Editing an antibody Fv against a Sphingomonas TonB family protein

The starting design is an antibody Fv, a pair of heavy and light variable domains, set against a mostly looped, arginine-rich surface of a TonB family protein from Sphingomonas. All structures here are computed, and every change in binding is a prediction rather than a measurement.

Target sequence: MIAAFVTLLAAMQAQPASIATPPEIDSRPGRPLGVFPYPAEALRRRQEGTTVLSLHVSAKGRVTSCAVSQSSGADSLDQASCTFARTLRYRPARDASGNAVPAPTSFPMHWRLPPG

Starting design: VH: EVQLQESGPSLVKPSQTLSLTCSVTGDSVTSDLWSWIRKFPGNKLEYMGYINYNGNTNYHPSLKSRISITRDTSKNQYYLQLNSVTTEDTATYYCASVDDYVWGAGTTVTVSS VL: DIVLTQSPATLSVTPGDSVSLSCRASQSVQRKLHWYQQKSHESPRLLIKYASTLASGIPSRFSGSGSGTDFTLSINSVETEDFGMYFCQQEKFSPFTFGGGTKLEIK

Co-folded model of the target and the binder:
């Protein structure tokens, strides 16, 4: 099966003034971070692109909302991007006192077909 | 606030099965990686394994033939089962949340005749 | 398995001294290295996560540094409540492993 490759380096947008440490993807073993299948419709149509997501991450590190902020040009890729993003686990944002707080973050999802 | 509490026997005979329960409050047992860790006499810590939020397990290779970690989502508990114990399994056993770094109080288990 | 070697095994100090505890990994664990304190008859308490991030509620006299294979926990001006055991733990590779510990004791 052809799969999307996820880049762990997410571009961080402006943080609220109270955020001292932004949310970061938790890539320690045991988290569901892995290969995500290419949507069959997009594969047949040979669609590629980047979906940029706007996510909200809870104080527990869970993705609580997902919106497409920049479309890849293919609805199936954009929808699959949010489905994937909801499986991510984050180290939550922290305020200056070290308390975990909810925060927004940006996540680019790059959809590339093999061969490469 | 996540809290964890271990329960089970304090004395187990050699060759028997050690069974421990971890009761989780303040979070769902499906929302974290939940681990068992033990501390031997002499202050050596061993990470025994975990069960993740999908129910998949990972075990220390030295224990793989005799360890089982399971959960019951309706009771919000997870369990350690260690078969064929010997006196070398005498330790204080902790349950712990990996994502929150919270440990239970620990329960001391002695394996002796 | 990743071996974490802590040194020294024992540090004897007077309150007010500043100390550094070493943890060396047998291969790179990047920054997925955590420090715990355990006092007698207590559960371990997280001090530092991800090599250098101070845990909530931990006094600022504690700090952590390092990446890859060499890590240091520093205590600036040791206080009487700081005596006890200190462990490093890696979470880069399964099985997760602990160091052998450093005992911080009063001189």
């Amino acid at each position: 099966m052809i799969a999307a490759f996820v880049t762990l380096l997410a571009a961080m947008q402006a943080q609220p003034a109270s955020i001292a440490t932004p949310p970061e993807i938790d890539s320690r073993p045991g988290r569901p971070l892995g290969v995500f299948p290419y949507p069959a419709e997009a594969l047949r149509r040979r669609q590629e692109g980047t979906t940029v997501l706007s996510l909200h991450v809870s104080a527990k590190g869970r993705v609580t909302s997902c919106a497409v902020s920049q479309s890849s040009g293919a609805d199936s890729l954009d929808q699959a991007s949010c489905t994937f993003a909801r499986t991510l686990r984050y180290r939550p944002a922290r305020d200056a006192s070290g308390n975990a707080v909810p925060a927004p973050t940006s996540f680019p999802m790059h959809w590339r077909l093999p061969p490469g | 606030e996540v809290q964890l509490q271990e329960s089970g026997p304090s004395l187990v005979k050699p060759s028997q099965t050690l069974s421990l329960t971890c009761s989780v409050t303040g979070d769902s047992v499906t929302s974290d990686l939940w681990s068992w860790i033990r501390k031997f006499p002499g202050n050596k810590l061993e990470y025994m394994g975990y069960i993740n939020y999908n129910g998949n397990t990972n075990y220390h290779p030295s224990l793989k033939s005799r360890i089982s970690i399971t959960r019951d989502t309706s009771k919000n508990q997870y369990y350690l089962q260690l078969n064929s114990v010997t006196t070398e399994d005498t330790a204080t056993y902790y349950c712990a949340s990996v994502d929150d770094y919270v440990w239970g109080a620990g329960t001391t288990v002695t394996v002796s005749s | 398995d990743i071996v974490l070697t802590q040194s020294p095994a024992t540090l004897s100090v007077t309150p007010g001294d500043s100390v550094s505890l070493s943890c060396r990994a047998s291969q790179s664990v990047q920054r997925k290295l955590h420090w715990y304190q355990q006092k007698s008859h207590e559960s371990p308490r997280l001090l530092i996560k991800y090599a250098s991030t101070l845990a909530s509620g931990i006094p600022s006299r504690f700090s952590g540094s390092g990446s890859g294979t060499d890590f240091t926990l520093s205590i600036n001006s040791v206080e009487t409540e700081d005596f006890g055991m200190y462990f490093c733990q890696q979470e880069k590779f399964s099985p997760f492993t602990f160091g052998g510990g450093t005992k911080l004791e009063i001189k």

Numbering runs sequentially along each chain rather than by an antibody scheme. Binder residues are marked heavy or light, and all others belong to the target.

The Fv sits over the target loop from D26 to P32. Target R28 forms salt bridges with light E91 and heavy D99, hydrogen bonds with light Y50 and heavy Y101, and lies against light K32. Further along, light F96 meets P29, heavy L33, Y50 and N52 gather around G30, and heavy Y53 rests on P32 and R89. Heavy D27 and D100 pair with target K60. This design is the first baseline, and each variant is compared with the baseline current at the time.

Variant 1. Heavy Y53H lowers predicted affinity. The tyrosine, in CDR-H2, lies against target P32 and R89. Histidine offers a smaller, more polar ring that may cover them less well, but the variant cannot be placed reliably on the target, so its contacts are unknown. The edit is dropped.

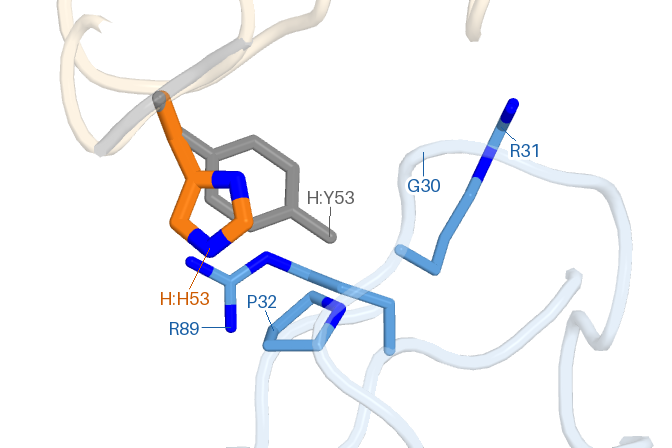
Heavy Y53H laid onto the earlier design's pose near target G30, R31, P32 and R89, with the old side chain gray, the new one orange and target residues blue. Each close-up shows one of several predicted models, with close polar atoms joined by dashes; the description keeps to bonds found in a majority of the models.

Variant 2. Light R31D makes a far better predicted binder. The arginine in CDR-L1 has no consistent partner on the target, whereas the aspartate forms a salt bridge with target R91. Reversing the charge probably helps twice, by taking a positive group away from a positive surface and by adding an ion pair. The gain comes even though light K32 loses its hydrogen bond to S27 and now sits near the similarly charged R91. This variant becomes the baseline.

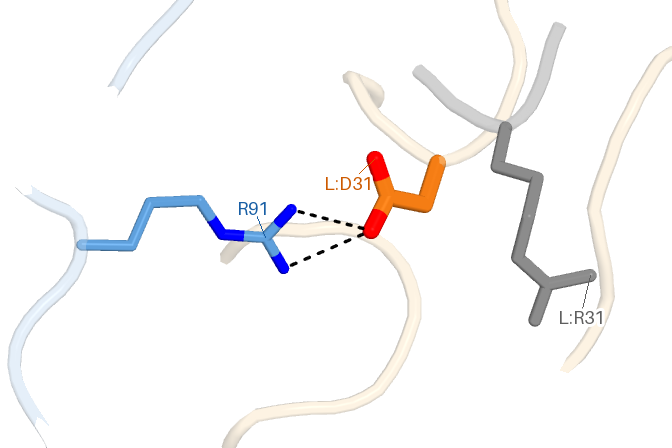
Light R31D beside target R91.

Variant 3. With heavy D100P, computed binding goes down sharply. The aspartate in CDR-H3 forms a salt bridge with target K60. Proline has no charge to offer and also restricts the backbone, so either a lost ion pair or a reshaped loop could be responsible. No dependable pose emerges to separate the two, and the aspartate stays.

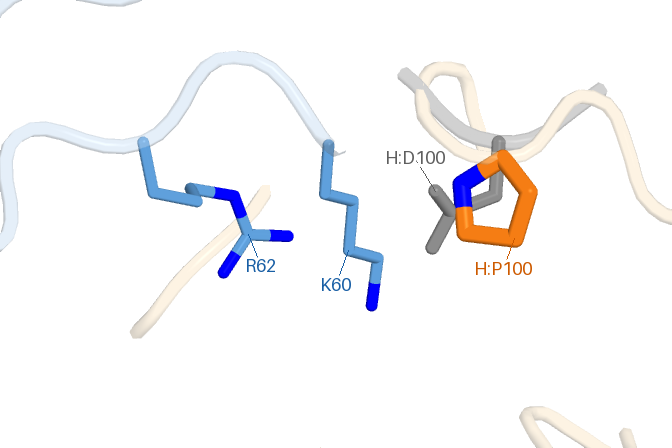
Heavy D100P laid onto the earlier design's pose, with target K60 and R62.

Variant 4. The modelled interaction gets much weaker with heavy L33Q. In CDR-H1, the leucine fits against target G30 and R31. Glutamine trades that fit for a hydrogen bond to R31, and heavy D99 loses its salt bridge to R28. A polar bond at this spot seems a poor substitute for close nonpolar contact with the loop. The baseline keeps its leucine.

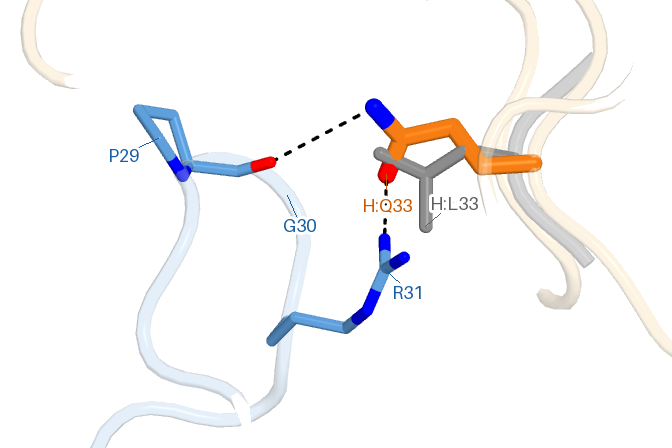
Heavy L33Q with target P29, G30 and R31.

Variant 5. Heavy V98S raises predicted affinity. Valine and serine both only graze target R28 and R31, so the direct contacts do not explain the gain. The neighbouring heavy D99, however, leaves R28 and R31, moves away from the acidic D26 and pairs with R62. Light K32 also settles against S27 and regains its hydrogen bond there. The smaller, polar serine may let CDR-H3 adopt a more favorable arrangement. The edit is carried forward into a new baseline.

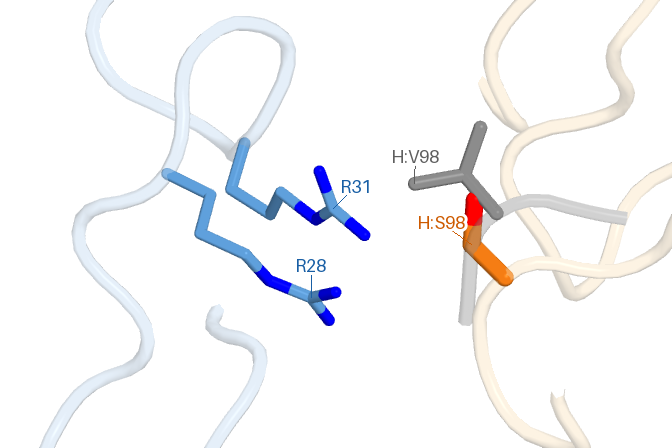
Heavy V98S near target R28 and R31.

Variant 6. Light K32N leaves predicted affinity about where it is. The CDR-L1 lysine hydrogen bonds to target S27 and lies along S27 and R28, but it also holds a positive charge near R91. Asparagine keeps only the contact with R28. The loss at S27 and the relief of repulsion may cancel, or both may be minor. The baseline is unchanged.

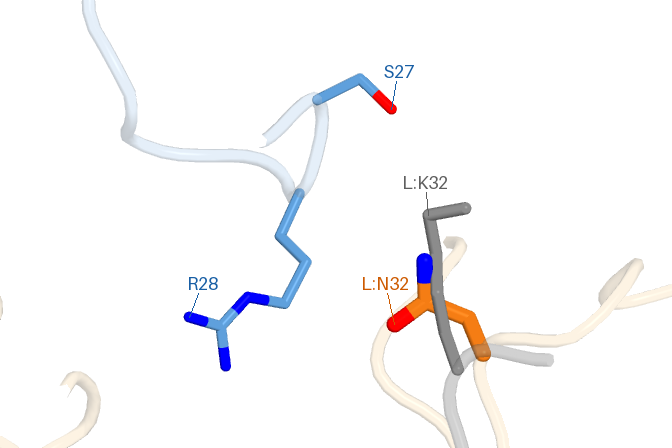
Light K32N with target S27 and R28.

Variant 7. Computed binding holds roughly steady with light E91D. At this CDR-L3 position, both acids lie against target R28 and form a salt bridge with it, so the shorter side chain evidently still reaches. Elsewhere, heavy D99 swaps R62 for R31 and comes near D26, and light K32 lets go of S27, with little net effect. The glutamate is retained.

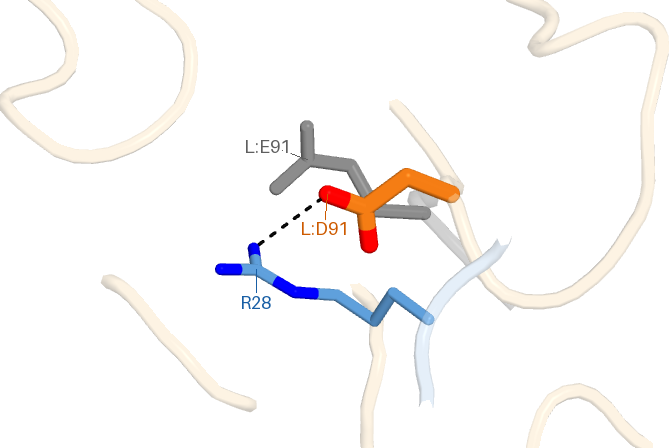
Light E91D beside target R28.

Variant 8. Light K32T is about as good a predicted binder as the baseline. Like asparagine, threonine stays against target R28 while giving up both the contact with S27 and the charge near R91. Quite differently shaped side chains perform alike here, which suggests that the bond to S27 is dispensable. The edit is not adopted.

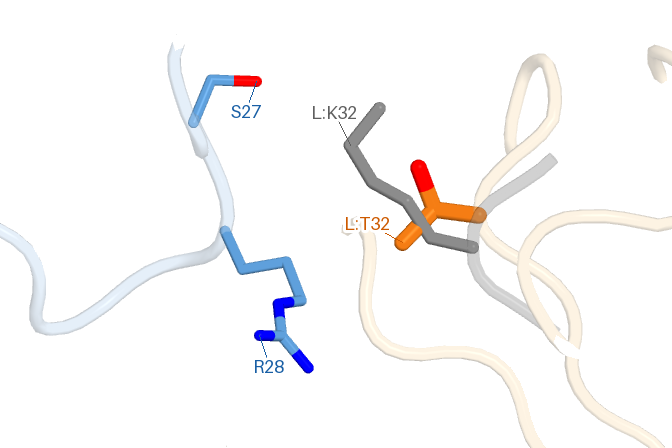
Light K32T with target S27 and R28.

Variant 9. Predicted affinity is much lower with light E91L. Leucine is close to glutamate in size but cannot form its salt bridge with target R28. The variant's position on the target is too uncertain to read contacts from. Since aspartate is tolerated here, the missing negative charge is the likeliest cause. The baseline stands.

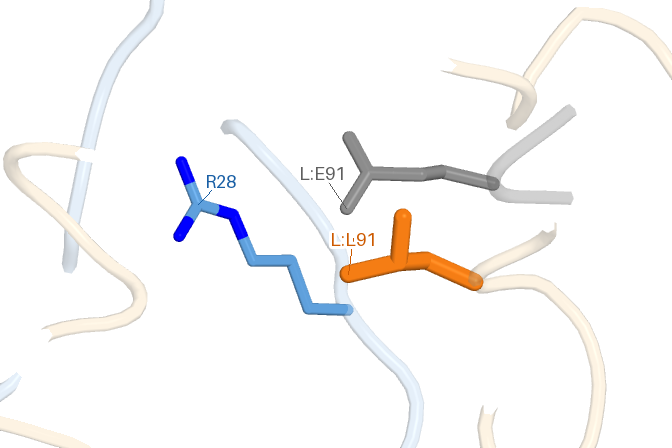
Light E91L near target R28.

Variant 10. Light Y50L sends computed binding far down. In the baseline, this CDR-L2 tyrosine hydrogen bonds to target D26 and R28 and lies against R28 and R91. Leucine retains only the contact with R91. Heavy D99 also changes partners, and light K32 leaves S27. Tyrosine probably suits the site because it combines a flat ring, a good surface for arginine, with a hydroxyl for hydrogen bonding, and leucine has neither. The tyrosine stays.

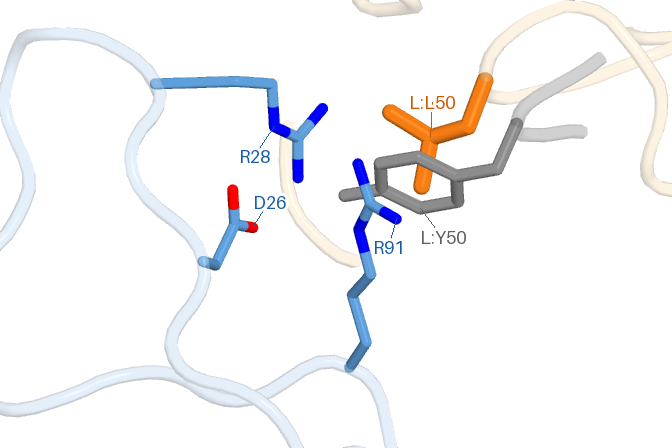
Light Y50L with target D26, R28 and R91.

Variant 11. The modelled interaction is essentially unchanged by heavy Y101Q. The tyrosine at the end of CDR-H3 hydrogen bonds to target R28, while glutamine just brushes that residue. Light K49, in the framework, also comes near the similarly charged R94. This hydrogen bond appears to add little, perhaps because the light chain already holds R28 well. The edit is set aside.

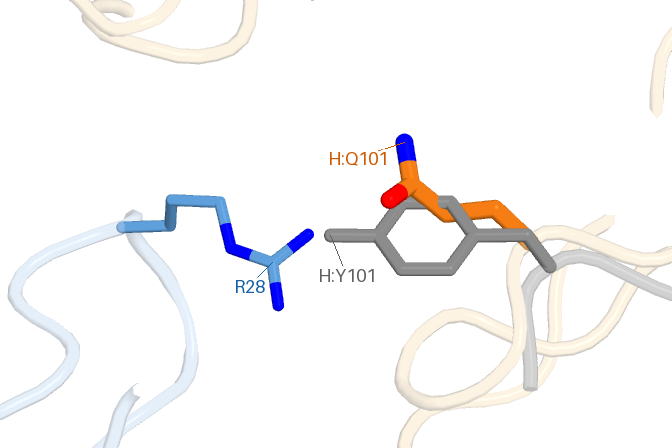
Heavy Y101Q near target R28.

Variant 12. Heavy Y53E neither raises nor lowers predicted affinity appreciably. In the current baseline, the tyrosine lies against target T87 and R89 and hydrogen bonds to the T87 backbone. Glutamate leaves T87, touches P32 and R89, and forms salt bridges with R31 and R89. Heavy D32 and D99 also pair with R31, but heavy D99 nears D26, heavy Y50 loses its bond to the G30 backbone and light Y50 no longer lies against R28. The new ion pairs seem only to offset what is given up, a compensation that histidine could not offer. The baseline is kept.

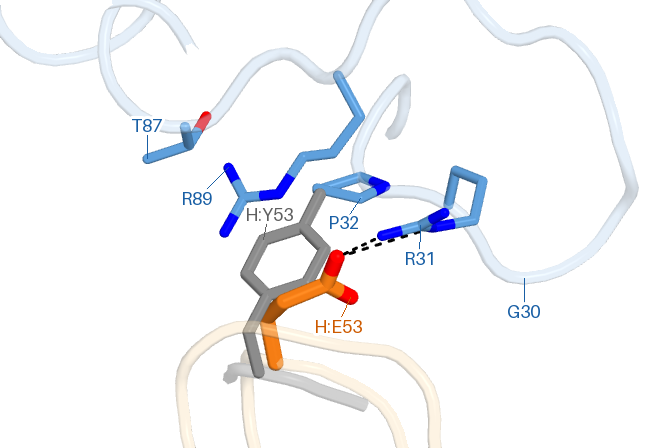
Heavy Y53E among target G30, R31, P32, T87 and R89.

Variant 13. Heavy N54L gives a better predicted binder. The CDR-H2 asparagine makes no lasting contact with the target, whereas leucine rests against target P32. A proline ring is a nonpolar surface, and covering it with a hydrophobic side chain plausibly accounts for the gain. Light K32 loses its hold on S27, which again seems to matter little. This variant is the new baseline.

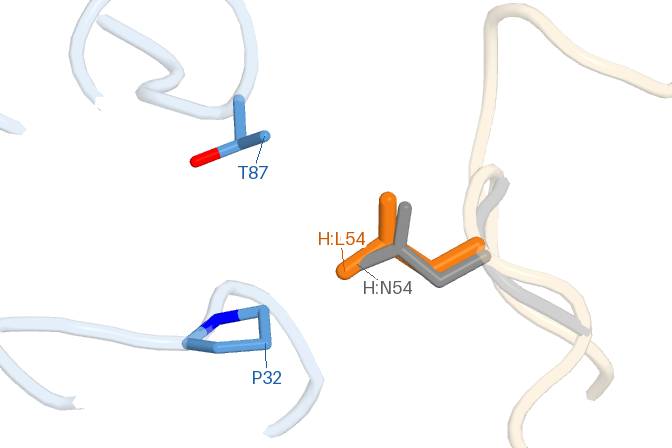
Heavy N54L with target P32 and T87.

Variant 14. Computed binding falls steeply with heavy Y53R. The tyrosine now lies against target R31, T87 and R89. Arginine preserves the hydrogen bond to the T87 backbone and touches P32 and R89, but it brings a positive charge up to R89. Heavy D27 loses its salt bridge to K60, heavy S31 loses its backbone bond to R62, and heavy D99 moves from R62 to R31 and R89. Given that glutamate is tolerated here, charge repulsion is a likely cause. The edit is dropped.

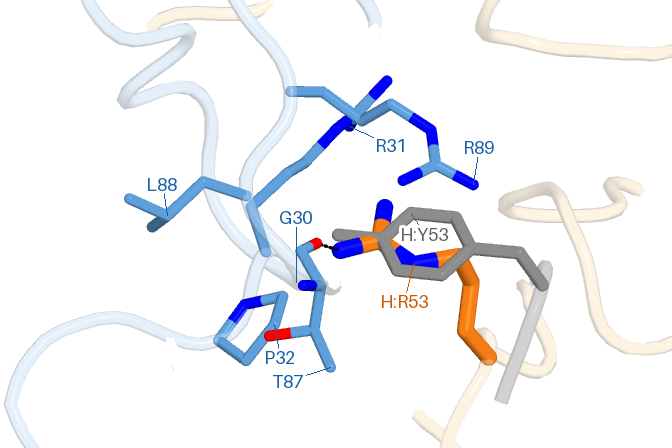
Heavy Y53R among target G30, R31, P32, T87, L88 and R89.

Variant 15. Heavy D99N weakens the modelled interaction. The CDR-H3 aspartate forms a salt bridge with target R62, and the similarly shaped but neutral asparagine makes a hydrogen bond to R31 instead. Light K49 also approaches R94. Heavy D99 pairs with different arginines from one variant to another, so its value may lie in supplying negative charge to this whole basic patch. The aspartate stays.

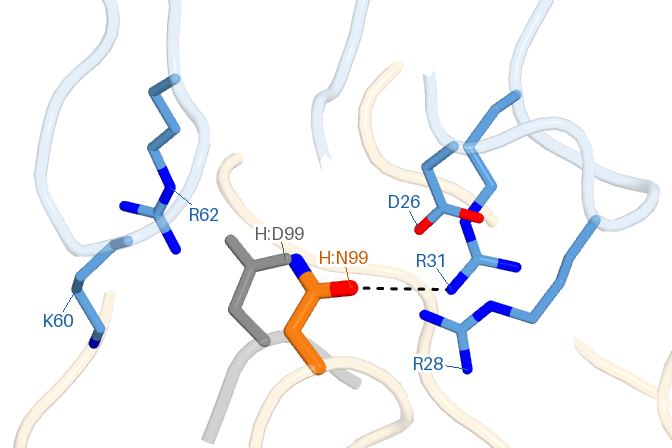
Heavy D99N with target D26, R28, R31, K60 and R62.

Variant 16. Light E91H is a much poorer predicted binder. Histidine still lies against target R28 and hydrogen bonds to it, but the salt bridge is gone. The heavy chain also shifts, losing the bonds from heavy D27 to K60, heavy Y50 to G30 and heavy Y53 to T87, while heavy D99 gains R31 and R89. Taken with aspartate and leucine, this suggests that light position 91 needs an acid and that a hydrogen bond alone falls short. The baseline stands.

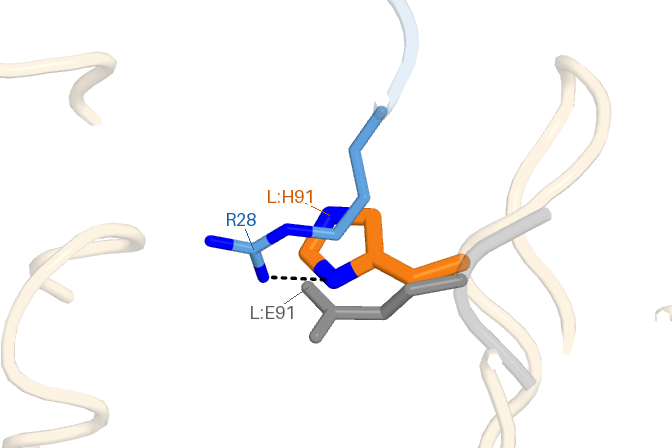
Light E91H beside target R28.

Variant 17. Predicted affinity is lower with heavy D32N. In CDR-H1, both side chains make only glancing contact with target R62, so the direct contacts say little. Heavy Y53 slips from T87 to P32, and heavy D99 leaves R62 for R28, close to D26. The aspartate may contribute through longer-range attraction to the basic surface or by steadying the neighbouring loops. It is retained.

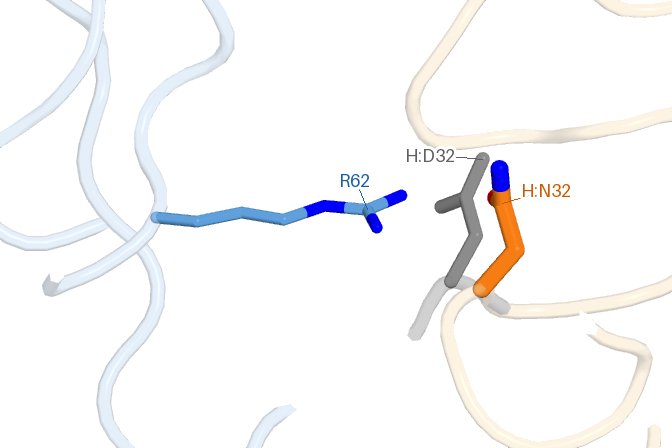
Heavy D32N near target R62.

Variant 18. The modelled interaction gets far weaker with heavy Y50R. This CDR-H2 tyrosine lies against target G30 and hydrogen bonds to its backbone. Arginine bonds to the P29 backbone instead and places its charge near R28. Heavy S98 and D99 gain bonds to R28, and heavy D99 to R31, but heavy D27 loses K60 and R62, and heavy S31 loses R62. Repulsion and the loss of a ring that fits over glycine probably both contribute. The edit is dropped.

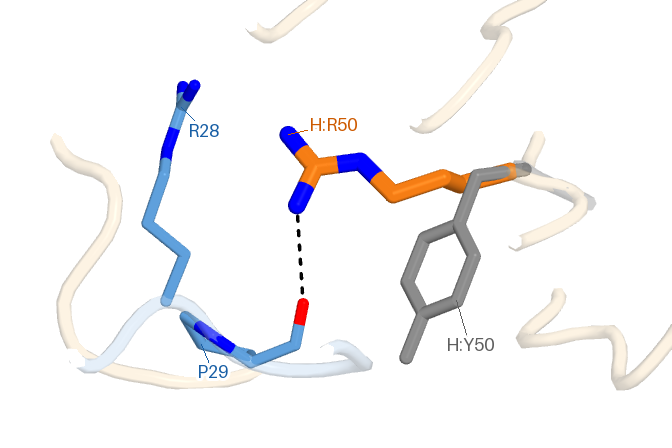
Heavy Y50R with target R28 and P29, the old binder laid onto the new pose.

The best design overall is variant 13, which carries light R31D, heavy V98S and heavy N54L. Its predicted affinity is far higher than that of the starting design, and its interface is modelled with confidence.

Final design: VH: EVQLQESGPSLVKPSQTLSLTCSVTGDSVTSDLWSWIRKFPGNKLEYMGYINYLGNTNYHPSLKSRISITRDTSKNQYYLQLNSVTTEDTATYYCASSDDYVWGAGTTVTVSS VL: DIVLTQSPATLSVTPGDSVSLSCRASQSVQDKLHWYQQKSHESPRLLIKYASTLASGIPSRFSGSGSGTDFTLSINSVETEDFGMYFCQQEKFSPFTFGGGTKLEIK

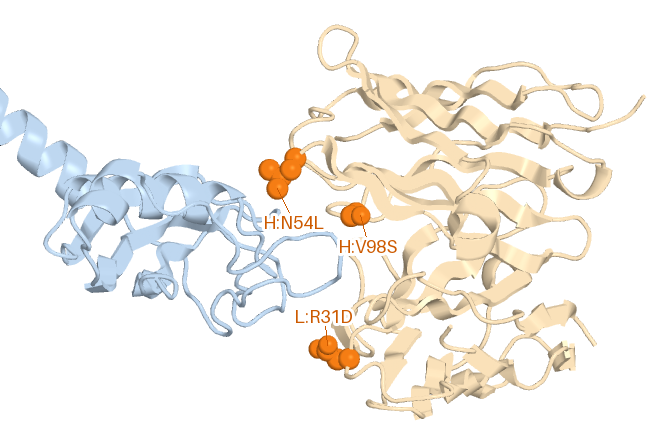
The whole final complex, with the target pale blue, the binder pale orange and the side chains that differ from the start as orange spheres.

For this target, the predictions favor an acidic binding surface with well-placed aromatic and nonpolar side chains. Target R28 is central and is best met by an acid at light 91, either glutamate or aspartate, together with tyrosine at light 50. Aspartate at light 31 pairs with target R91 and brings the largest predicted gain. On the heavy chain, D99 and D100 serve target R62 and K60, and heavy D32 is worth keeping despite its marginal contact. Heavy D27 pairs with both K60 and R62, though no edit tests it.

Along target G30 to P32, the predictions favor leucine at heavy 33 and 54 and tyrosine at heavy 50. Heavy 53 takes tyrosine or glutamate, and serine is preferred to valine at heavy 98, apparently for indirect reasons. Light 32 and heavy 101 tolerate the neutral polar replacements tried. The changes to avoid are placing arginine at heavy 50 or 53 or histidine at heavy 53, neutralizing the interface acids, putting proline at heavy 100, and giving up the close fit of heavy L33 or light Y50.